# Substitutions in a minibinder against adenylate kinase

The target was adenylate kinase from the PVC group.

Target sequence: MNVIVLLGPPGAGKGTVADALTKRGVHHISTGDMLRQEIREGTKLGLRSKDKLNHGLFADDTDVITMVTDYLMAQKLDDLVLFDGFPRTLVQAEKLAELTQTTHIHLTTVLRLKCPDQVLLGRLSGRRTCVSCGAVYHDLFSPPDVHGRCDHDGGALAQRVDDEPATVKRRLDVYNRLTRPLVDYYRETKMLHEIDASRSSEEVRSDVLLKVKEFLP

Starting binder sequence: DEDLEIYRRFLEWFKERAAAGGRGSRAAARFARIMEERQDPEAIEQFFEWLDQAFSTDDILDLSEA

The predicted pose of the binder on its target:
Amino acid sequence: MNVIVLLGPPGAGKGTVADALTKRGVHHISTGDMLRQEIREGTKLGLRSKDKLNHGLFADDTDVITMVTDYLMAQKLDDLVLFDGFPRTLVQAEKLAELTQTTHIHLTTVLRLKCPDQVLLGRLSGRRTCVSCGAVYHDLFSPPDVHGRCDHDGGALAQRVDDEPATVKRRLDVYNRLTRPLVDYYRETKMLHEIDASRSSEEVRSDVLLKVKEFLP
Amino acid sequence: DEDLEIYRRFLEWFKERAAAGGRGSRAAARFARIMEERQDPEAIEQFFEWLDQAFSTDDILDLSEA
């Protein structure tokens, strides 16, 4: 089983990459998706993690590694998996490396979406979300037909608190601080491929597909 | 300071979501209580790291309601 890791700050276009790969038969999974499944299945980890969330705590590195291990052991040997949001710490990256040394799992590629903070700020702060259906728009790049209204149901469009400019700057500071050690770690392994995500979605998709072509089904 | 102001903006958002009722309102109320009890720099840093790992405020509420 082959694994691709996707690194990128909020607004870098990870969804575009995931969509392109999913259309080629890649299984896209995030830590949130794995956690939702553990909770839905009522596992010990799922129940513990839900209790932690209810007290304002996040799953620690051990819990995240357990979720990843459970997921990967349930997959077929010929599956190709794209991880989004994992690893996110050096501890998680080192544990993933240990897992690949002791199992049938192969980390083949780490894709790093690079984008200047200024561009990310513009992408996120211009984002508008329908309060009713969750449809996503952008004031500049994909505006609704009628300003402030969802094209699907006429619902109001709002800026999520996550996308407010001061919030975005703080989120990018956190990401950049957490990601720097991971970038250095993976650069030394020669698995790191950096992609200029300031370009158009089509250019990014084409570059991604080229970088992982030999592993695609 | 700016970090505390942002943190309190999220607290207000969770309170508004809790008052609106419906899906996620109980989780929003829990997070509002936690954030009201702890507003020191360590709690603020933990919240932003948690938000980064947990994706978005909507994702946090979905995971808590699951």

Every structure and binding outcome here was computed, and none was measured.

1. With p.Asp52Trp, the design ranked worse than the start, which remained the running best. In binder helix 3, Asp52 had formed a salt bridge and a backbone hydrogen bond with target Arg88 and rested against target Val174. The variant could not be placed reliably, perhaps because a bulky, neutral indole cannot replace that charge pair.

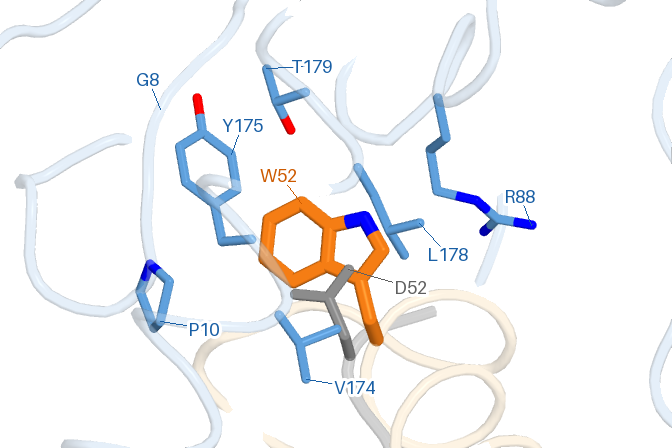
Close-up of p.Asp52Trp, with the old side chain gray, the new one orange and target residues, including Arg88, Val174 and Tyr175, blue. Only one of the repeated predictions is pictured each time, with dashes for its possible hydrogen bonds; the description keeps to bonds found in a majority of the models.

2. The pair p.Glu45Lys + p.Ser56Met was predicted to destabilize the complex. Binder Glu45, in helix 3, had made salt bridges with target Arg170 and Arg177, while binder loop residue Ser56 hydrogen-bonded to target Arg160. No dependable binding mode emerged. Lysine facing two arginines suggested repulsion, although either substitution could have been responsible.

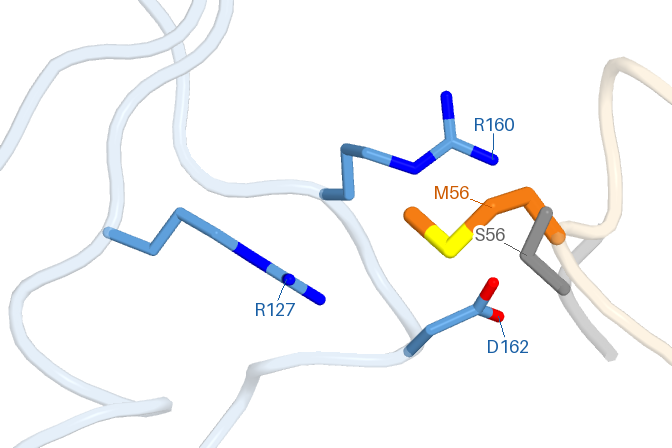
The p.Ser56Met substitution beside target Arg127, Arg160 and Asp162.

3. Predicted binding was weaker with p.Arg9Ala + p.Phe31Pro. Arg9 in binder helix 1 had paired with target Glu164 and touched target Val161; Phe31 in binder helix 2 had covered target Leu53 and Gly56. The new arrangement was uncertain. Alanine removed a charge and proline may have distorted the helix, but their effects were not separated.

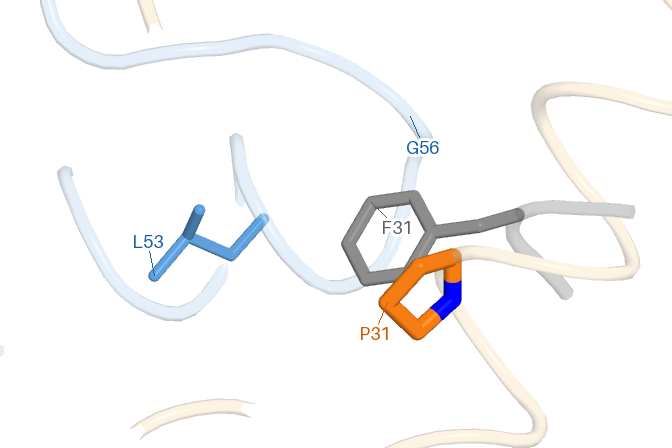
The p.Phe31Pro substitution with target Leu53 and Gly56.

4. Combining p.Asp3Leu + p.Trp13Ile, both in binder helix 1, lowered predicted affinity. Asp3 had formed a salt bridge with target Arg170, and Trp13 had leaned on target Val161. With no trustworthy model of the new contacts, the lost acid and the lost aromatic ring were both plausible causes.

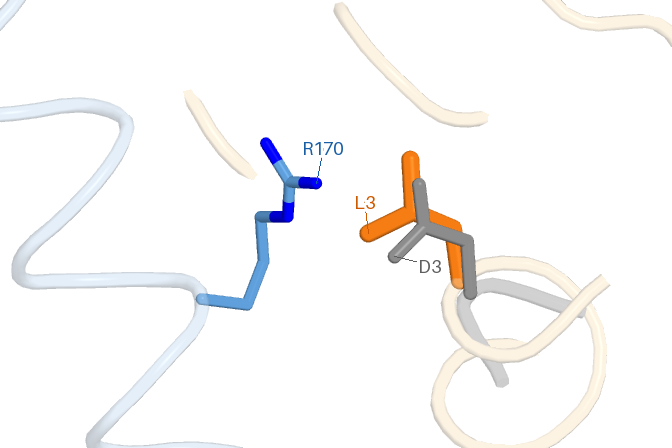
The p.Asp3Leu substitution next to target Arg170.

5. In binder helix 3, p.Glu45Leu + p.Phe48Tyr was predicted to impair binding. Both original residues had engaged target Arg170, Glu45 by charge and Phe48 by packing, and Glu45 had also reached target Arg177. The variant's placement was unresolved. Leucine could not keep the salt bridges, a likely cost, while the effect of tyrosine's extra hydroxyl remained unknown.

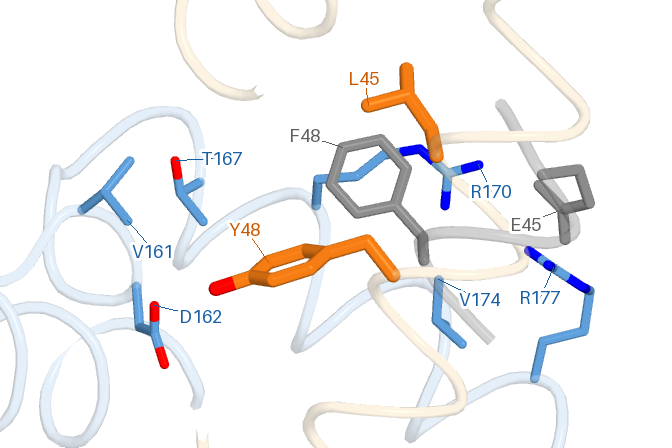
The p.Glu45Leu + p.Phe48Tyr variant laid onto the earlier pose, with target Arg170, Val174 and Arg177.

6. The design carrying p.Phe10Ile + p.Ser56His ranked worse than the running best. Phe10 in binder helix 1 had lain against target Val161 and Thr167, and binder Ser56 had hydrogen-bonded to target Arg160. Isoleucine may have covered that surface poorly, or histidine may have crowded the loop; the modelled complex was too uncertain to tell.

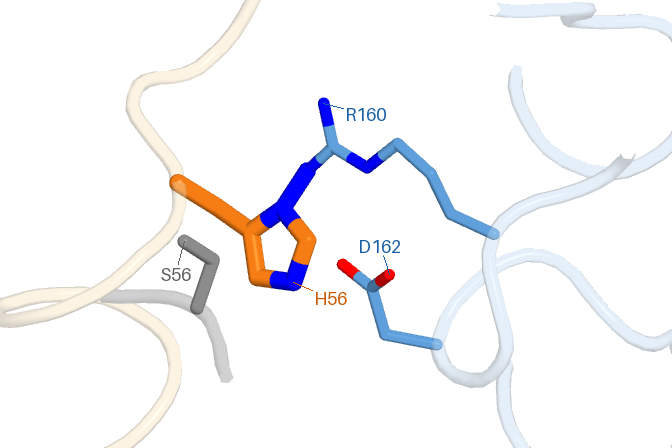
The p.Ser56His substitution near target Arg160 and Asp162.

7. On its own, p.Ser56Trp weakened predicted binding. It replaced the small hydroxyl side chain that had bonded to target Arg160 with a large ring system, and the binder no longer docked convincingly. This isolated change suggested that the loop position had little tolerance for bulk. The start was still the running best.

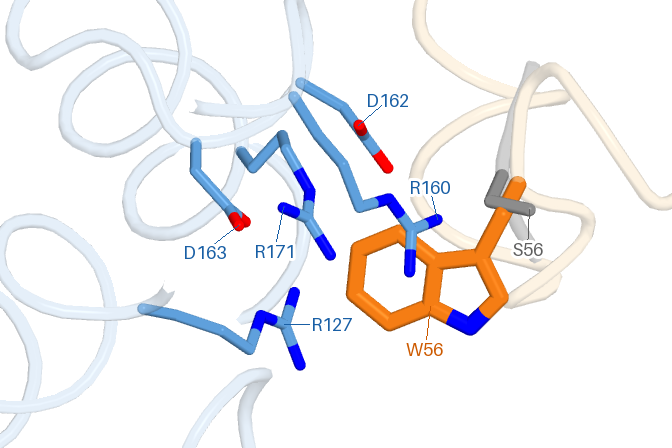
The p.Ser56Trp substitution among target Arg127, Arg160, Asp162 and Arg171.

8. Predicted affinity rose sharply with p.Trp13His + p.Phe31Trp, and this design became the running best. In binder helix 1, His13 kept the contact with target Val161. In binder helix 2, Trp31 lay against target Gly56 but lacked phenylalanine's contact with target Leu53. These contacts did not explain so large a gain, and neither substitution could be credited alone.

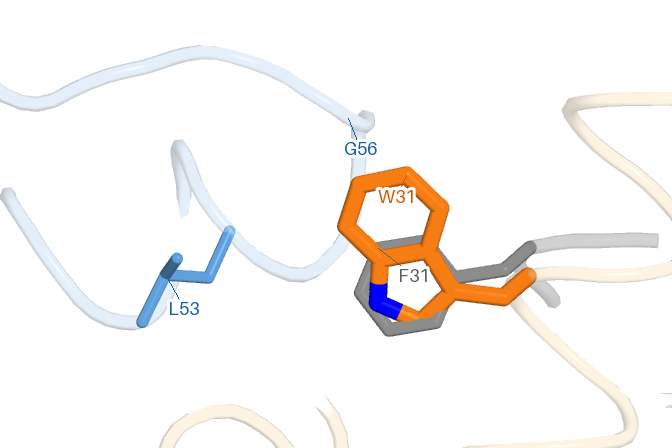
The p.Phe31Trp substitution beside target Leu53 and Gly56.

9. Adding p.Glu49Ser made the design rank far worse. In the running best, Glu49 of binder helix 3 had rested on target Phe58, whereas serine made no consistent contact. The salt bridge between binder Asp58 and target Arg160 also disappeared, suggesting that glutamate helped seat the binder beyond its immediate neighbours.

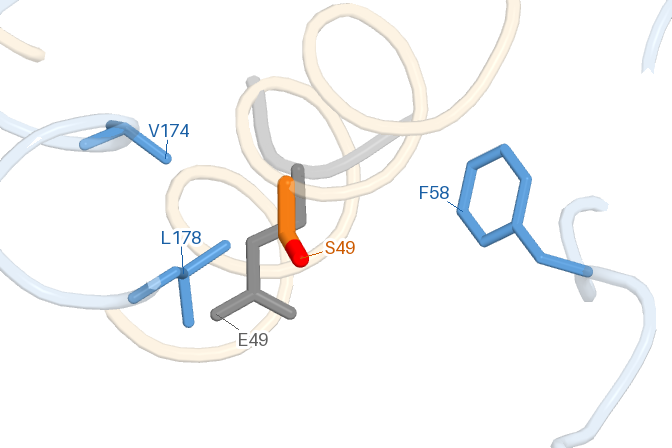
The p.Glu49Ser substitution with target Phe58, Val174 and Leu178.

10. With p.Trp50Leu + p.Asp59Tyr, predicted binding was essentially unchanged, so the running best stood. In binder helix 3, Leu50 kept tryptophan's contact with target Phe58 but lost target Leu53. In binder helix 4, Tyr59 traded a salt bridge with target Arg36 for packing against target Gly32 and Arg36 and hydrogen bonds to the target backbone at Gly32 and Asp33. Gains and losses may have cancelled.

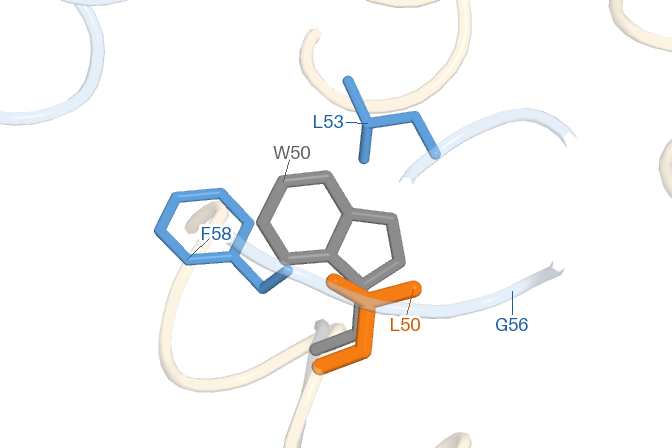
The p.Trp50Leu substitution near target Leu53, Gly56 and Phe58.

11. Together, p.Phe48Leu + p.Ala66Asp were predicted to destabilize the complex severely. Phe48 in binder helix 3 had pressed against target Arg170. The binder's last residue, Ala66, had touched target Ile39 and made a backbone hydrogen bond to target Lys50. No reliable arrangement was found. Losing a flat ring against arginine may have mattered, though the pair left the cause open.

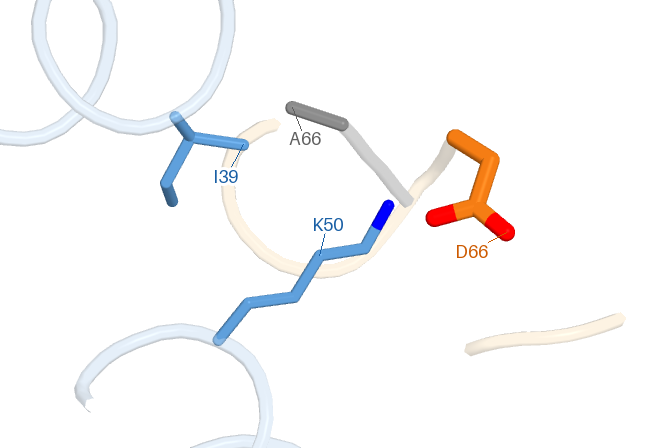
The p.Ala66Asp substitution overlaid on the earlier pose, with target Ile39 and Lys50.

12. Predicted affinity fell with p.Asp52Glu + p.Ser56Tyr. Binder Glu52 touched target Val174 and Tyr175 but lost aspartate's salt bridge to target Arg88. Binder Tyr56 leaned on target Asp162, where serine had by now only grazed target Arg160 and Asp162. Added packing, by binder Arg9 on target Val161 and binder Leu63 on target Leu53, did not compensate. The longer acid perhaps misplaced its charge, though tyrosine's bulk could also have contributed.

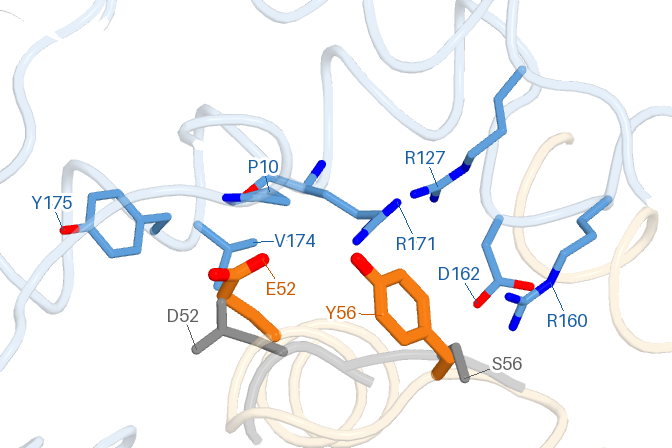
The p.Asp52Glu + p.Ser56Tyr pair among target Arg160, Asp162, Val174 and Tyr175.

13. The single substitution p.Asp52Met ranked far worse than the running best. Binder Asp52 had paired with target Arg88 and touched target Val174, and the methionine variant had no well-defined position on the target. Alongside the tryptophan and glutamate designs, this suggested that the site called for a short, negatively charged side chain.

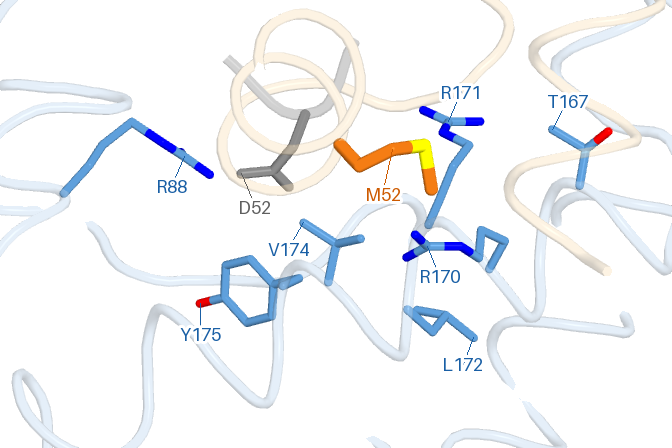
The p.Asp52Met variant superimposed on the earlier pose, with target Arg88, Arg171 and Val174.

14. For p.Glu49Phe + p.Ala66Trp, predicted binding was weaker. The binder shifted, and its Phe49 met target Ala59, Asp60 and Leu178 instead of Phe58. Binder Trp66 held neither of alanine's contacts with target Ile39 and Lys50. As with serine at position 49, binder Asp58 lost its salt bridge to target Arg160, so the new packing may have come at the expense of the overall fit.

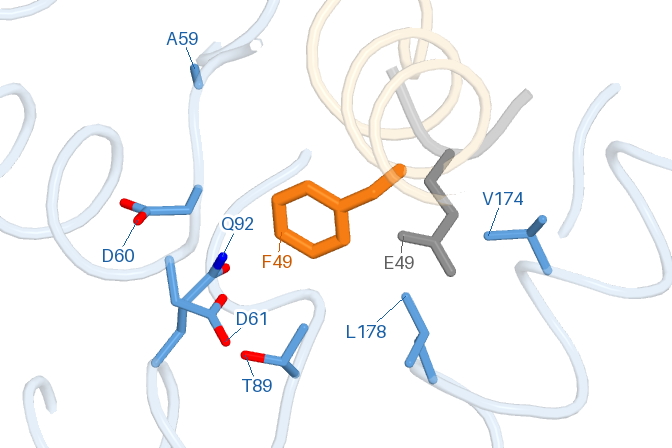
The p.Glu49Phe substitution beside target Ala59, Asp60 and Leu178.

15. Taken alone, p.Trp50Leu was predicted to stabilize the complex, and it was carried into the running best. Leucine in binder helix 3 kept both of tryptophan's partners, target Leu53 and Phe58, while binder Ile34 gained a contact with target Asn54. The smaller hydrophobic side chain may have let helix 2 settle closer. Comparison with design 10 suggested that p.Asp59Tyr had offset this benefit.

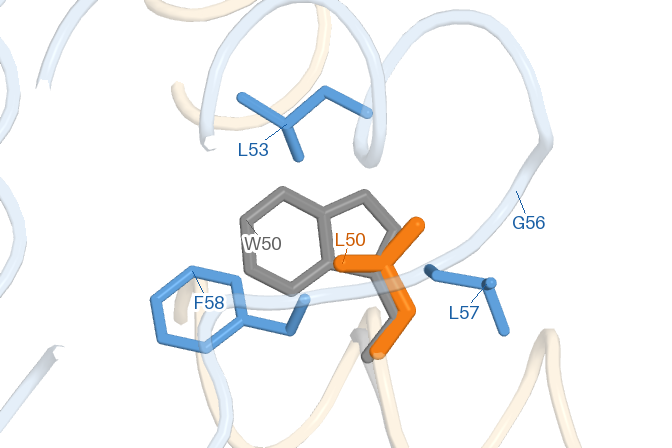
The p.Trp50Leu substitution with target Leu53, Gly56, Leu57 and Phe58.

16. Introducing p.Phe55Lys + p.Asp59Thr caused a steep fall in predicted affinity. Binder loop residue Phe55 had hydrogen-bonded through its backbone to target Arg171, while Asp59 in binder helix 4 had only brushed target Arg36. The variant's contacts could not be assigned with confidence. Adding a positive charge and removing a negative one plausibly suited this arginine-rich surface poorly.

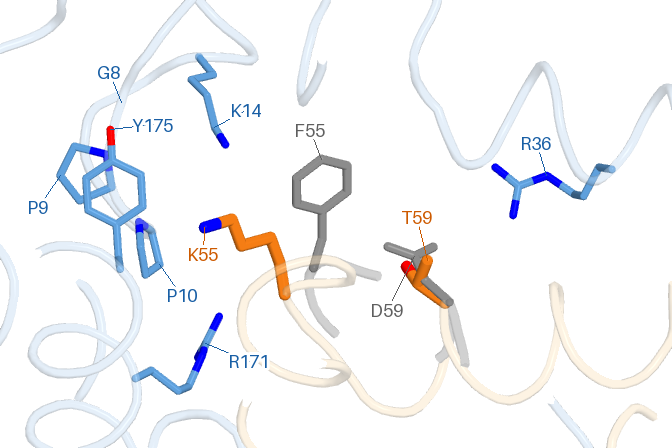
The p.Phe55Lys + p.Asp59Thr variant laid onto the earlier pose, with target Lys14, Arg36 and Arg171.

17. The combination p.Phe55Gly + p.Ala66Asp was predicted to improve binding and became the running best. Binder Gly55 preserved the backbone hydrogen bond to target Arg171, and binder Asp66, like the alanine it replaced, made only glancing contact with target Lys50. The contacts therefore gave no explanation. A more flexible loop or an extra negative charge might have helped, but neither was tested alone.

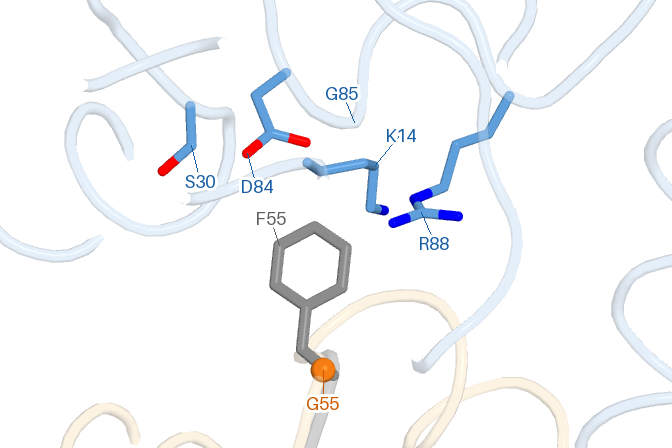
The p.Phe55Gly substitution near target Lys14, Ser30, Asp84 and Arg88.

18. Predicted binding was much weaker with p.Glu45Ala + p.Ser56Met, and the running best was retained. Glu45 in binder helix 3 had bridged target Arg170 and Arg177, while binder Ser56 had sat at the edge of contact with target Arg160 and Asp162. No credible binding mode remained. Lost salt bridges, a crowded loop or both could have accounted for this.

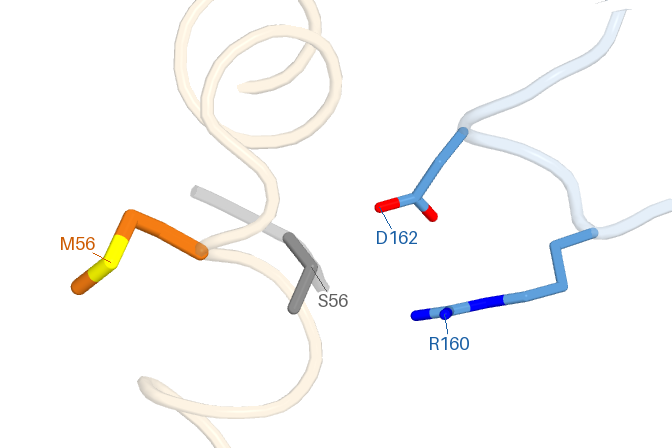
The p.Ser56Met substitution overlaid on the earlier pose, with target Arg160 and Asp162.

The best overall was design 17, carrying p.Trp13His + p.Phe31Trp + p.Trp50Leu + p.Phe55Gly + p.Ala66Asp. It ranked far better than the start, and its interface was predicted with confidence.

Final binder sequence: DEDLEIYRRFLEHFKERAAAGGRGSRAAARWARIMEERQDPEAIEQFFELLDQAGSTDDILDLSED

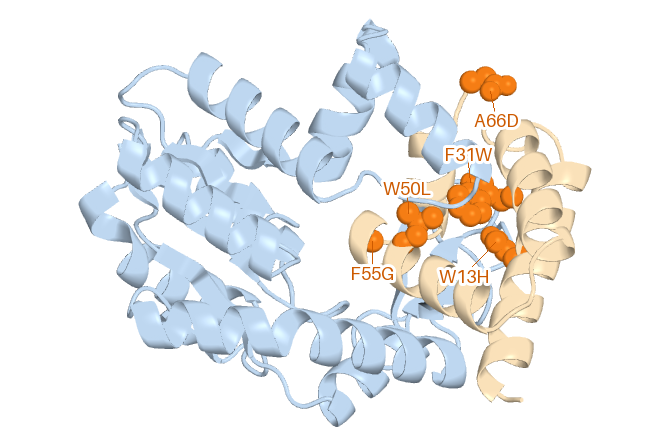
The whole final complex, with the target pale blue, the binder pale orange and side chains that differ from the start as orange spheres.

The predictions favored a binder that met the target's arginines with acids: binder Asp3 at target Arg170, Glu45 at target Arg170 and Arg177, Asp52 at target Arg88, and Asp58 at target Arg160. The evidence was clearest for Asp52, since Asp3 and Glu45 were changed only in pairs and Asp58 was never varied. The target's own acids were met by binder Arg9, paired with target Glu164, and binder Thr57, hydrogen-bonded to target Asp162.

Around these polar contacts, the favored design used rings and medium-sized hydrophobic side chains. Binder Ile6, Phe10 and His13 together covered target Val161, Ala166 and Thr167, and binder Trp31 and Ile34 covered target Asn54 to Gly56. Binder Phe48 and Leu51 lay against target Arg170 and Arg171, and binder Leu63 against target Leu35 and Arg36. At binder position 50, facing target Phe58, leucine was preferred to tryptophan.

The predictions also favored keeping the binder's Glu49 and small Ser56, while glycine sufficed at position 55, where the backbone made the contact. They argued against hydrophobic replacements for Asp52, serine at 49 and bulk at 56. Less directly, through paired substitutions, they disfavored proline in helix 2, replacing Phe48, and lysine at binder positions 45 or 55, close to the target's arginines.